Antibody Fv mutations against bacterial ribosomal protein uL29

Target, large ribosomal subunit protein uL29: MKISEIRNMTIDELNEKLTDTSKKLSQLKFNNSVQTIENPLEIKNLRRQLAKLKTILNEKNNTNGN

Starting Fv: VH: QVQLVQSGAEVKKPGSSVKVSCKASGGTLKDAITSWVRQAPGQGLEWMGWIFMDLGITNYAQKFQGRVIITADESSNTAYMELNSLKSEDTAVYYCAKHIVKRVIIGGGLKTISSDIWGQGTMVTVSS VL: DIVLTQTPLSLPVSLGDQASISCRSSQSVVSSSGKNYLHWYLQKPGQSPKLLIYKASNRLSGVPDRFSGSGSGTDFTLKISRVEAEDLGVYFCSQTVQYTQITFGAGTKLELK

A model of the two together, with the target as the first chain:
């Protein structure tokens, strides 16, 4: 997902994206804790996507709050 | 059904702070964006910011940046809005609102429904 | 900031009249996916706002079919085909086209003559 797409999201689109990301991460963490890791790259990719989302969203807060 | 119940009315002095709570029942706040919106007497609605509780992500309206702090407590299913350095023009009813997006199948097609649920409002009066 | 301008600000009616409320935005409220993120609320005295129509023309479940929304881009209209007593109150348009900003129109008071 491109940075420009995240910056131009509506609240509804962002709400869906954050909800989906949170649910996927919770499911992957549970699967990983109860069985042999089969998708370590999937967890890494999802965490990278979440970090990207947080960085972009924090740009707005840091621009105004610092 | 999900209901949002807010804390009671408050009377404050200029220069002080207020913290309003918004507790969900019949559902959760952690799975969606929750906004805070205020309405001065006889005036329109003014958005202040939002939180996504599960990931701890916030975004603030530029007008309120530096004065507003939006937080949440997942264990009590409660969101909070704190407004600092109060002035008389901060006298308003403060609302929380949960943004809801549902995907449903209607008539053989996938539809996305946007809705929301609002708290009852909290009157905050700032007077000397 | 996207400014929403509602006209009229006061709309006196008789029960059974048709009502029409305009909302104009200073910038397009069309998302990157081509949808209009303009919404209509009704606020009755002493109550919180209640969403009626989302994304220009979509009625929420339980909203009577006498309410209809139309428009695109920057110009939007809410119509009530036959005003009933329960429809009285203040109508707001709202936009959510960007996650950093929600704005509202100043409101249109629908009231009896």
């Amino acid at each position: 997902m491109k940075i420009s797409e995240i910056r131009n999201m509506t609240i509804d689109e962002l709400n869906e994206k954050l909800t989906d990301t949170s649910k996927k991460l919770s499911q992957l963490k549970f699967n990983n804790s109860v069985q042999t890791i089969e998708n370590p790259l999937e967890i890494k990719n999802l965490r990278r996507q979440l970090a990207k989302l947080k960085t972009i969203l924090n740009e707005k807060n840091n621009t105004n709050g610092n | 059904q999900v209901q949002l119940v807010q804390s009671g009315a408050e009377v404050k002095k200029p220069g002080s702070s207020v913290k309003v709570s918004c507790k969900a029942s019949g559902g959760t706040l952690k799975d969606a964006i929750t906004s805070w919106v205020r309405q001065a007497p006889g005036q329109g609605l003014e958005w202040m910011g939002w939180i996504f509780m599960d990931l701890g992500i916030t975004n603030y309206a530029q007008k309120f940046q530096g004065r507003v702090i939006i937080t949440a407590d997942e264990s009590s299913n409660t969101a909070y809005m704190e407004l600092n350095s109060l002035k008389s023009e901060d006298t308003a009813v403060y609302y929380c609102a949960k943004h809801i997006v549902k995907r449903v199948i209607i008539g053989g097609g996938l539809k996305t429904i946007s809705s929301d649920i609002w708290g009852q409002g909290t009157m905050v009066t700032v007077s000397s | 900031d996207i400014v929403l301008t509602q006209t009229p600000l006061s709309l006196p009616v008789s029960l059974g009249d048709q009502a029409s409320i305009s909302c104009r935005s200073s910038q397009s409220v069309v998302s990157s996916s081509g949808k209009n993120y303009l919404h209509w609320y009704l606020q009755k005295p002493g109550q919180s706002p209640k969403l009626l129509i989302y994304k220009a023309s979509n009625r929420l479940s339980g909203v009577p079919d006498r309410f209809s929304g139309s428009g695109s881009g920057t110009d939007f209209t809410l119509k009530i085909s036959r005003v009933e007593a329960e429809d009285l109150g203040v109508y707001f348009c709202s936009q959510t086209v960007q996650y950093t900003q929600i704005t509202f129109g100043a409101g249109t008071k629908l009231e009896l003559k």

The site was a mostly helical face of uL29, with hydrophobic I11, L14, L18, L50 and L57 bordered by polar residues such as D12, N15, E16 and S22. The three heavy-chain CDRs covered much of it, while light-chain CDR-L1 and CDR-L3 met the region around target M9 and T10. Residues are numbered sequentially along each chain, not by an antibody scheme, and those without a chain label belong to the target. All structures and binding effects here were computed, and none was tested by experiment.

1. Light-chain Y99I replaced a CDR-L3 tyrosine that lay against target R7, M9, I11, L14 and L57 and shared a backbone-to-backbone hydrogen bond with M9. Its predicted effect was to weaken binding greatly, and it was dropped. The candidate had no reliable pose. Isoleucine branches close to the backbone and may have fitted poorly where the two main chains met.

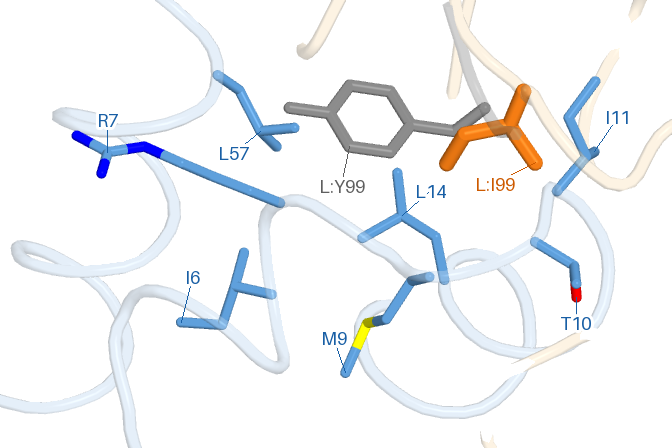
Light-chain Y99I overlaid on the earlier pose near target M9, I11 and L14, with the old side chain gray, the new one orange and target residues blue. Throughout, dashed lines are the polar contacts of just the one model drawn; some don't hold up in repeat predictions, and the text doesn't count them.

2. Light-chain S31E changed a CDR-L1 serine that only grazed target T10 and E13. Following this mutation, the Fv was expected to bind far less tightly, so serine stayed. No dependable pose emerged. Glutamate may have been too long for the space, or repelled by E13.

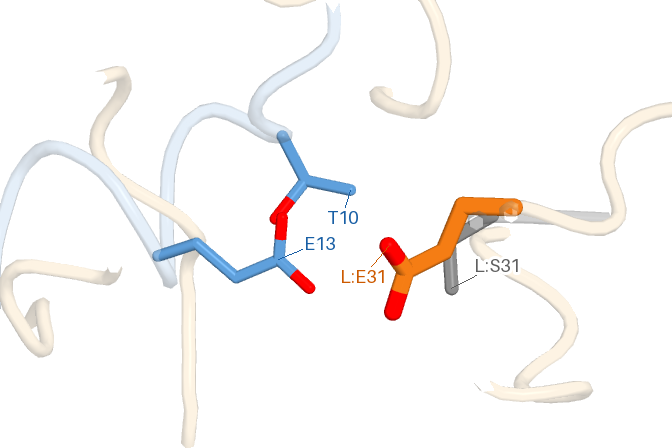
Light-chain S31E overlaid on the earlier pose, beside target T10 and E13.

3. Heavy-chain L55M exchanged a CDR-H2 leucine resting on target L18, S22 and L50. Incorporating it reduced predicted affinity, and it was not kept. The pose was uncertain. Methionine is also hydrophobic, but its flexible chain may have given this patch a less well-defined surface to pack against.

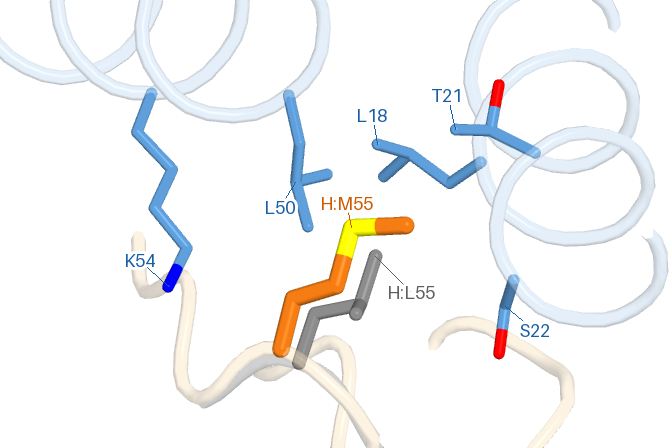
Heavy-chain L55M with target L18, T21, S22, L50 and K54.

4. Light-chain Y99R put arginine in place of the tyrosine spanning target R7, M9, I11, L14 and L57. Judged against the best design so far, still the starting Fv, the computed effect was a large reduction in binding. The candidate could not be placed with confidence and was discarded. A long, charged side chain was probably ill suited to the hydrophobic surface of I11 and L14.

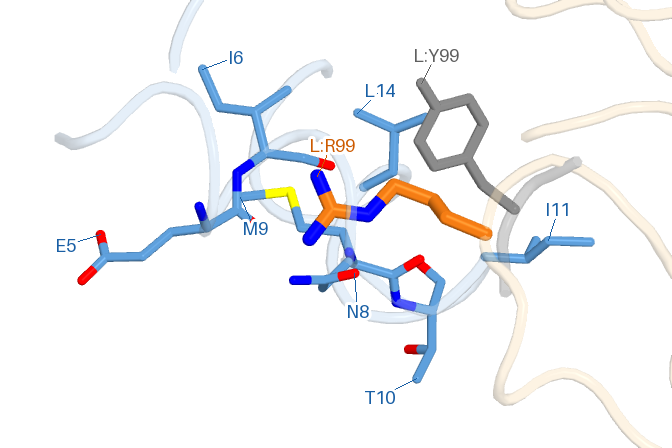
Light-chain Y99R overlaid on the earlier pose, among target I6, M9, I11 and L14.

5. Heavy-chain F52V removed a CDR-H2 aromatic ring that packed against target L18 and T19. The mutation was predicted to weaken binding sharply and was set aside. Modelling found no convincing pose. Valine was probably too short to cover the stretch of helix that the ring had reached.

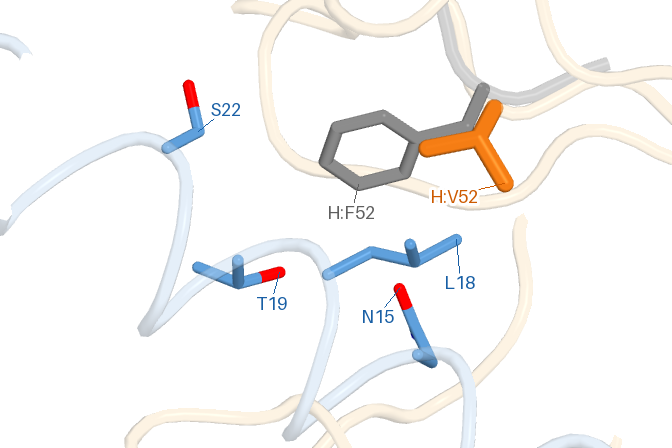
Heavy-chain F52V overlaid on the earlier pose, facing target N15, L18, T19 and S22.

6. Light-chain Y37K replaced a CDR-L1 tyrosine that leaned on target T10 and D12. With lysine there, the Fv was expected to bind much less tightly, and tyrosine was retained. The pose was unresolved. Lysine could in principle pair with D12, but that possibility apparently did not make up for losing the ring's broad packing surface.

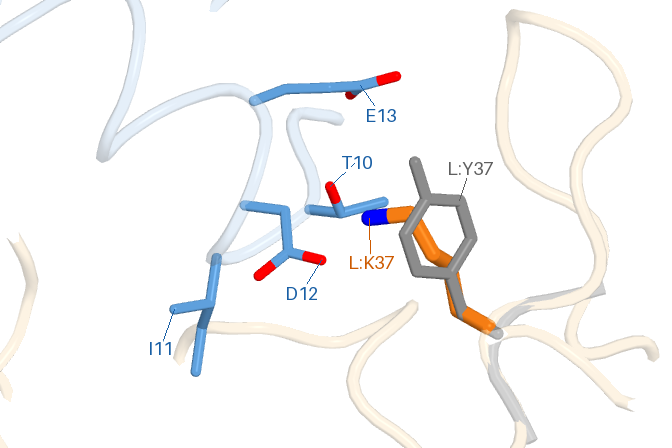
Light-chain Y37K overlaid on the earlier pose, near target T10, D12 and E13.

7. Heavy-chain A32P altered a CDR-H1 alanine in only marginal contact with target N15. Incorporating it cut predicted affinity steeply, and it was rejected. No trustworthy pose was obtained. Proline restricts the backbone and may have displaced its neighbours, heavy-chain D31 and I33, whose main chains hydrogen-bonded to target T19 and N15, respectively.

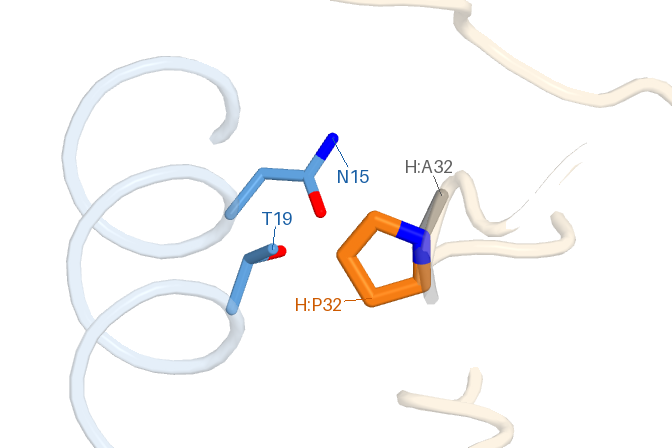
Heavy-chain A32P overlaid on the earlier pose, next to target N15 and T19.

8. Light-chain Y99S substituted serine for the tyrosine that touched target R7, M9, I11, L14 and L57. The modelled effect on binding was an improvement, and this candidate became the best design so far. Serine kept the backbone bond with M9 and the packing on I11 and L14, and added hydrogen bonds to the backbones of I6 and M9. New backbone bonds joined light-chain T96 to target I11 and heavy-chain L55 to target K54. Heavy-chain I57, T58 and H99 lost contacts with target L57, N61 and N15, respectively. A small hydroxyl side chain probably let CDR-L3 settle against the target's main chain in a way that isoleucine and arginine could not.

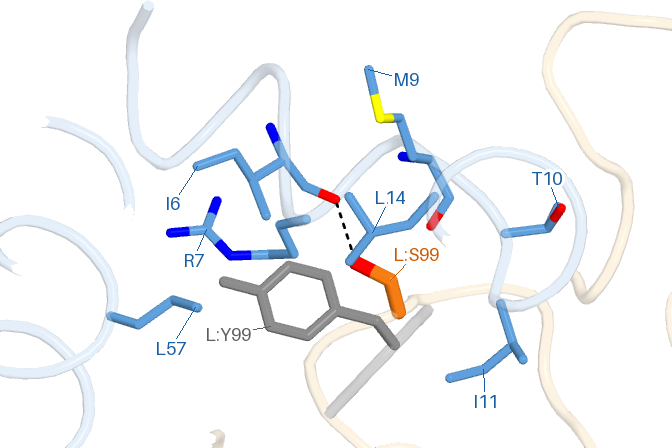
Light-chain Y99S with target I6, R7, M9, I11, L14 and L57.

9. Heavy-chain T112R lengthened a CDR-H3 threonine that had no consistent contact with the target. It left predicted binding about as it was and was not carried forward. The arginine packed against target E16 and formed a salt bridge with it, and heavy-chain H99 regained its bond to target N15. The contacts did not explain why these gains brought no clear benefit.

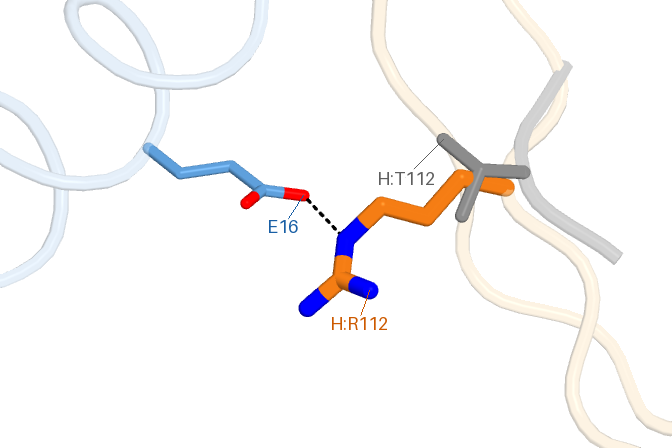
Heavy-chain T112R beside target E16.

10. Heavy-chain L55F enlarged the leucine that sat on target L18, S22 and L50 and now bonded to K54 through its backbone. Following this mutation, the Fv was predicted to bind more tightly, and it was kept alongside light-chain Y99S. The ring preserved the packing and extended it to target T21 and L25, although the K54 bond was lost. Heavy-chain F52 gained contact with target S22, while light-chain S99 lost its side-chain bond to target M9. A broad, rigid ring probably filled this patch between helices better than leucine or methionine.

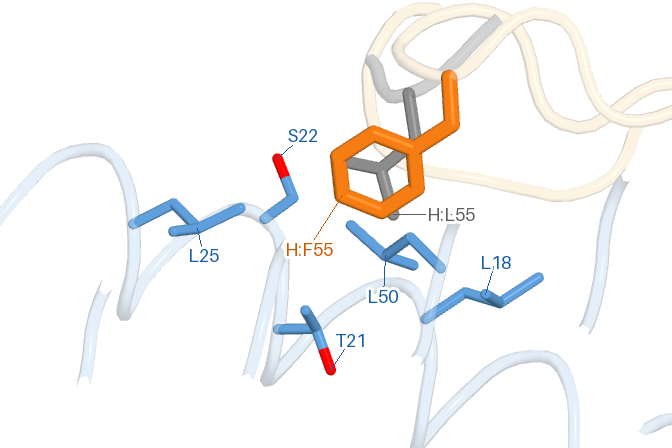
Heavy-chain L55F with target L18, T21, S22, L25 and L50.

11. Heavy-chain D31Y replaced a CDR-H1 aspartate that touched target T19 and hydrogen-bonded to it through the backbone. Incorporating it did not appreciably alter computed affinity, so aspartate remained. Tyrosine kept both interactions and also reached target S22 and K23, but heavy-chain H99 lost its bond to target N15. The changes may have offset each other, and a bond made by the backbone need not depend on the side chain.

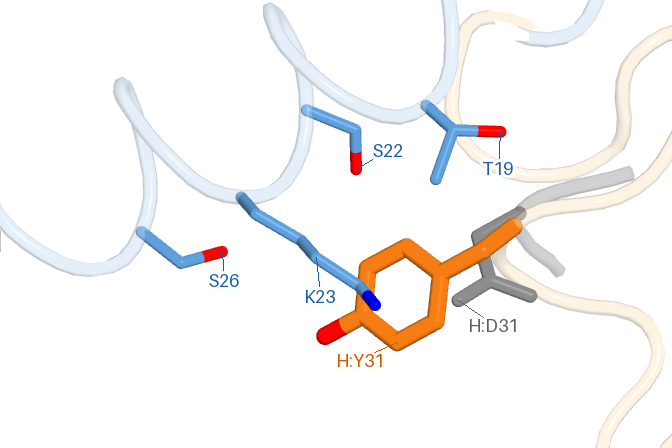
Heavy-chain D31Y with target T19, S22, K23 and S26.

12. Heavy-chain I33Q changed a CDR-H1 isoleucine that packed against target N15 and bonded to it through the backbone. Relative to the best design so far, the predicted effect was a large loss of binding, and the mutation was dropped. There was no reliable pose to inspect. A polar, flexible glutamine was probably a poor substitute so close to target I11 and L14.

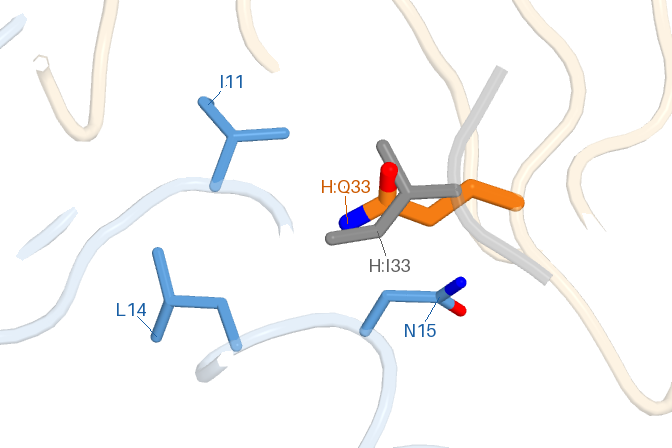
Heavy-chain I33Q near target I11, L14 and N15.

13. Light-chain S31E was tried again, now with light-chain Y99S and heavy-chain L55F present and the serine still just brushing target T10 and E13. It was again predicted to weaken binding greatly and was discarded. The pose remained uncertain, suggesting that the changes elsewhere had not relieved any crowding or repulsion here.

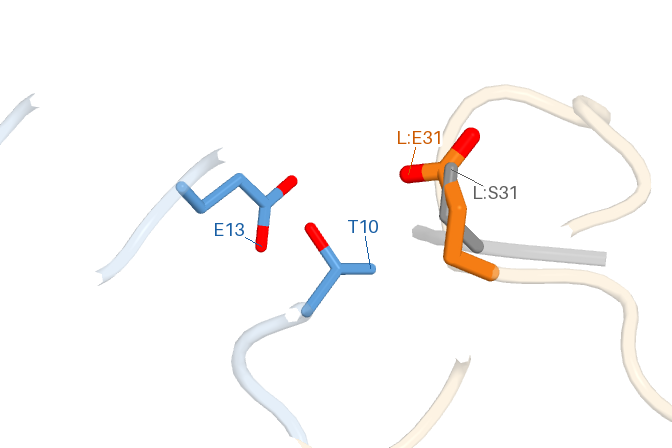
Light-chain S31E beside target T10 and E13.

14. Light-chain S31Y placed an uncharged ring at the same position, on the fringe of target T10 and E13. With it, the Fv was expected to bind far less tightly, so serine stayed. This candidate also lacked a credible pose. Since tyrosine and glutamate both fared badly, limited room was a likelier common cause than charge.

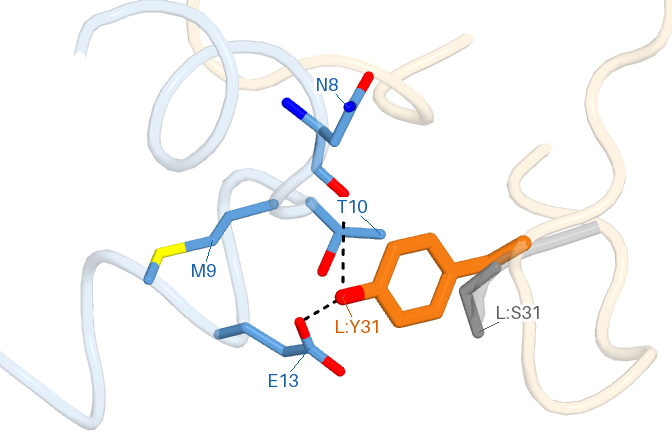
Light-chain S31Y with target N8, M9, T10 and E13.

15. Heavy-chain T112R was revisited in the design that now carried heavy-chain L55F, where the threonine lightly touched target E16. Incorporating it boosted predicted affinity, making this the best design so far. Arginine again packed on E16 and formed a salt bridge, while heavy-chain V101 lost its contact with E16. Charge pairing plausibly helped, but the same bridge had given no clear gain in candidate 9. Heavy-chain L55F may have changed how the Fv sat, though the contacts did not settle this.

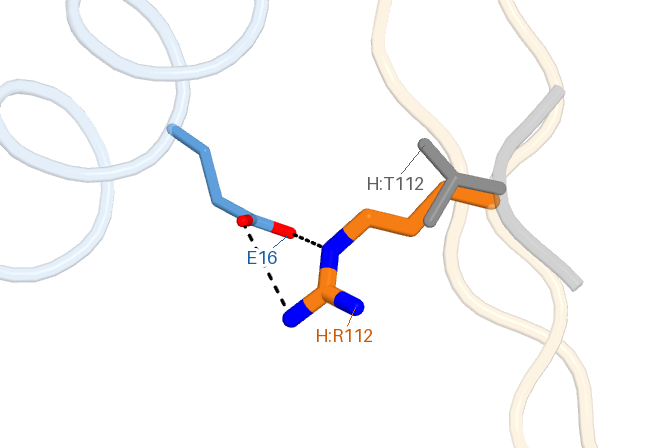
Heavy-chain T112R beside target E16.

16. Heavy-chain G56R added a side chain to a CDR-H2 glycine that scarcely reached target K54. Its modelled effect against the best design so far was roughly neutral, and it was not adopted. Arginine made hardly any contact with K54 either, and seemed to find no partner. Elsewhere, heavy-chain Q62 gained a hydrogen bond to target N64, and heavy-chain T58 lost one to target N61.

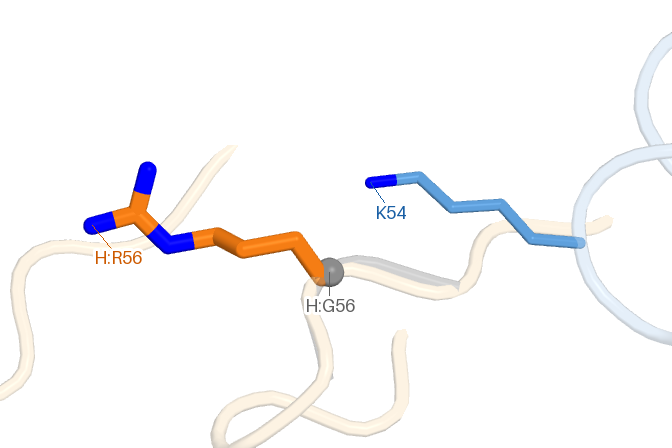
Heavy-chain G56R near target K54.

The best design overall was candidate 15, carrying heavy-chain L55F/T112R and light-chain Y99S. It was predicted to bind far better than the starting Fv, with moderate confidence in the modelled interface.

Final Fv: VH: QVQLVQSGAEVKKPGSSVKVSCKASGGTLKDAITSWVRQAPGQGLEWMGWIFMDFGITNYAQKFQGRVIITADESSNTAYMELNSLKSEDTAVYYCAKHIVKRVIIGGGLKRISSDIWGQGTMVTVSS VL: DIVLTQTPLSLPVSLGDQASISCRSSQSVVSSSGKNYLHWYLQKPGQSPKLLIYKASNRLSGVPDRFSGSGSGTDFTLKISRVEAEDLGVYFCSQTVQSTQITFGAGTKLELK

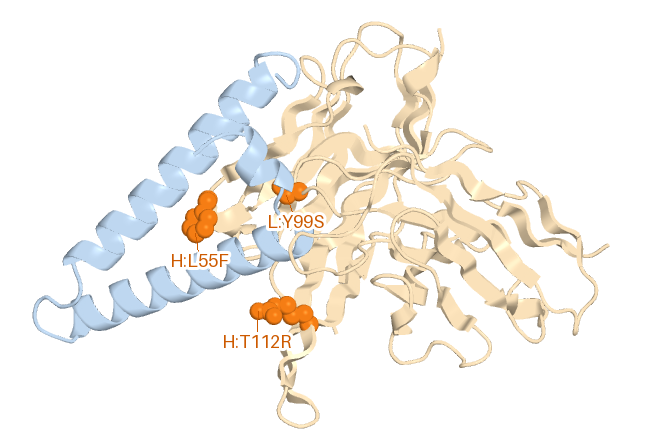
The whole final complex, with the target pale blue, the Fv pale orange and side chains that differ from the start shown as orange spheres.

For this target, the predictions favored hydrophobic cover of the helical face: isoleucine at heavy-chain 33 by target I11 and N15, and phenylalanines at heavy-chain 52 and 55 over target L18, S22 and their neighbours. On the light chain, they favored tyrosine at 37 against target T10 and D12, a small residue at 31, and serine at 99 to hydrogen-bond with the target backbone around I6 and M9. Target E16 suited positive charge, with arginine at heavy-chain 112 joining heavy-chain R103, although the benefit appeared only with heavy-chain L55F present.

Larger side chains at heavy-chain 31 and 56 offered no clear predicted gain. The models argued against proline at heavy-chain 32, glutamine at 33, valine at 52 and methionine at 55, and against bulk at light-chain 31, lysine at 37, and isoleucine or arginine at 99.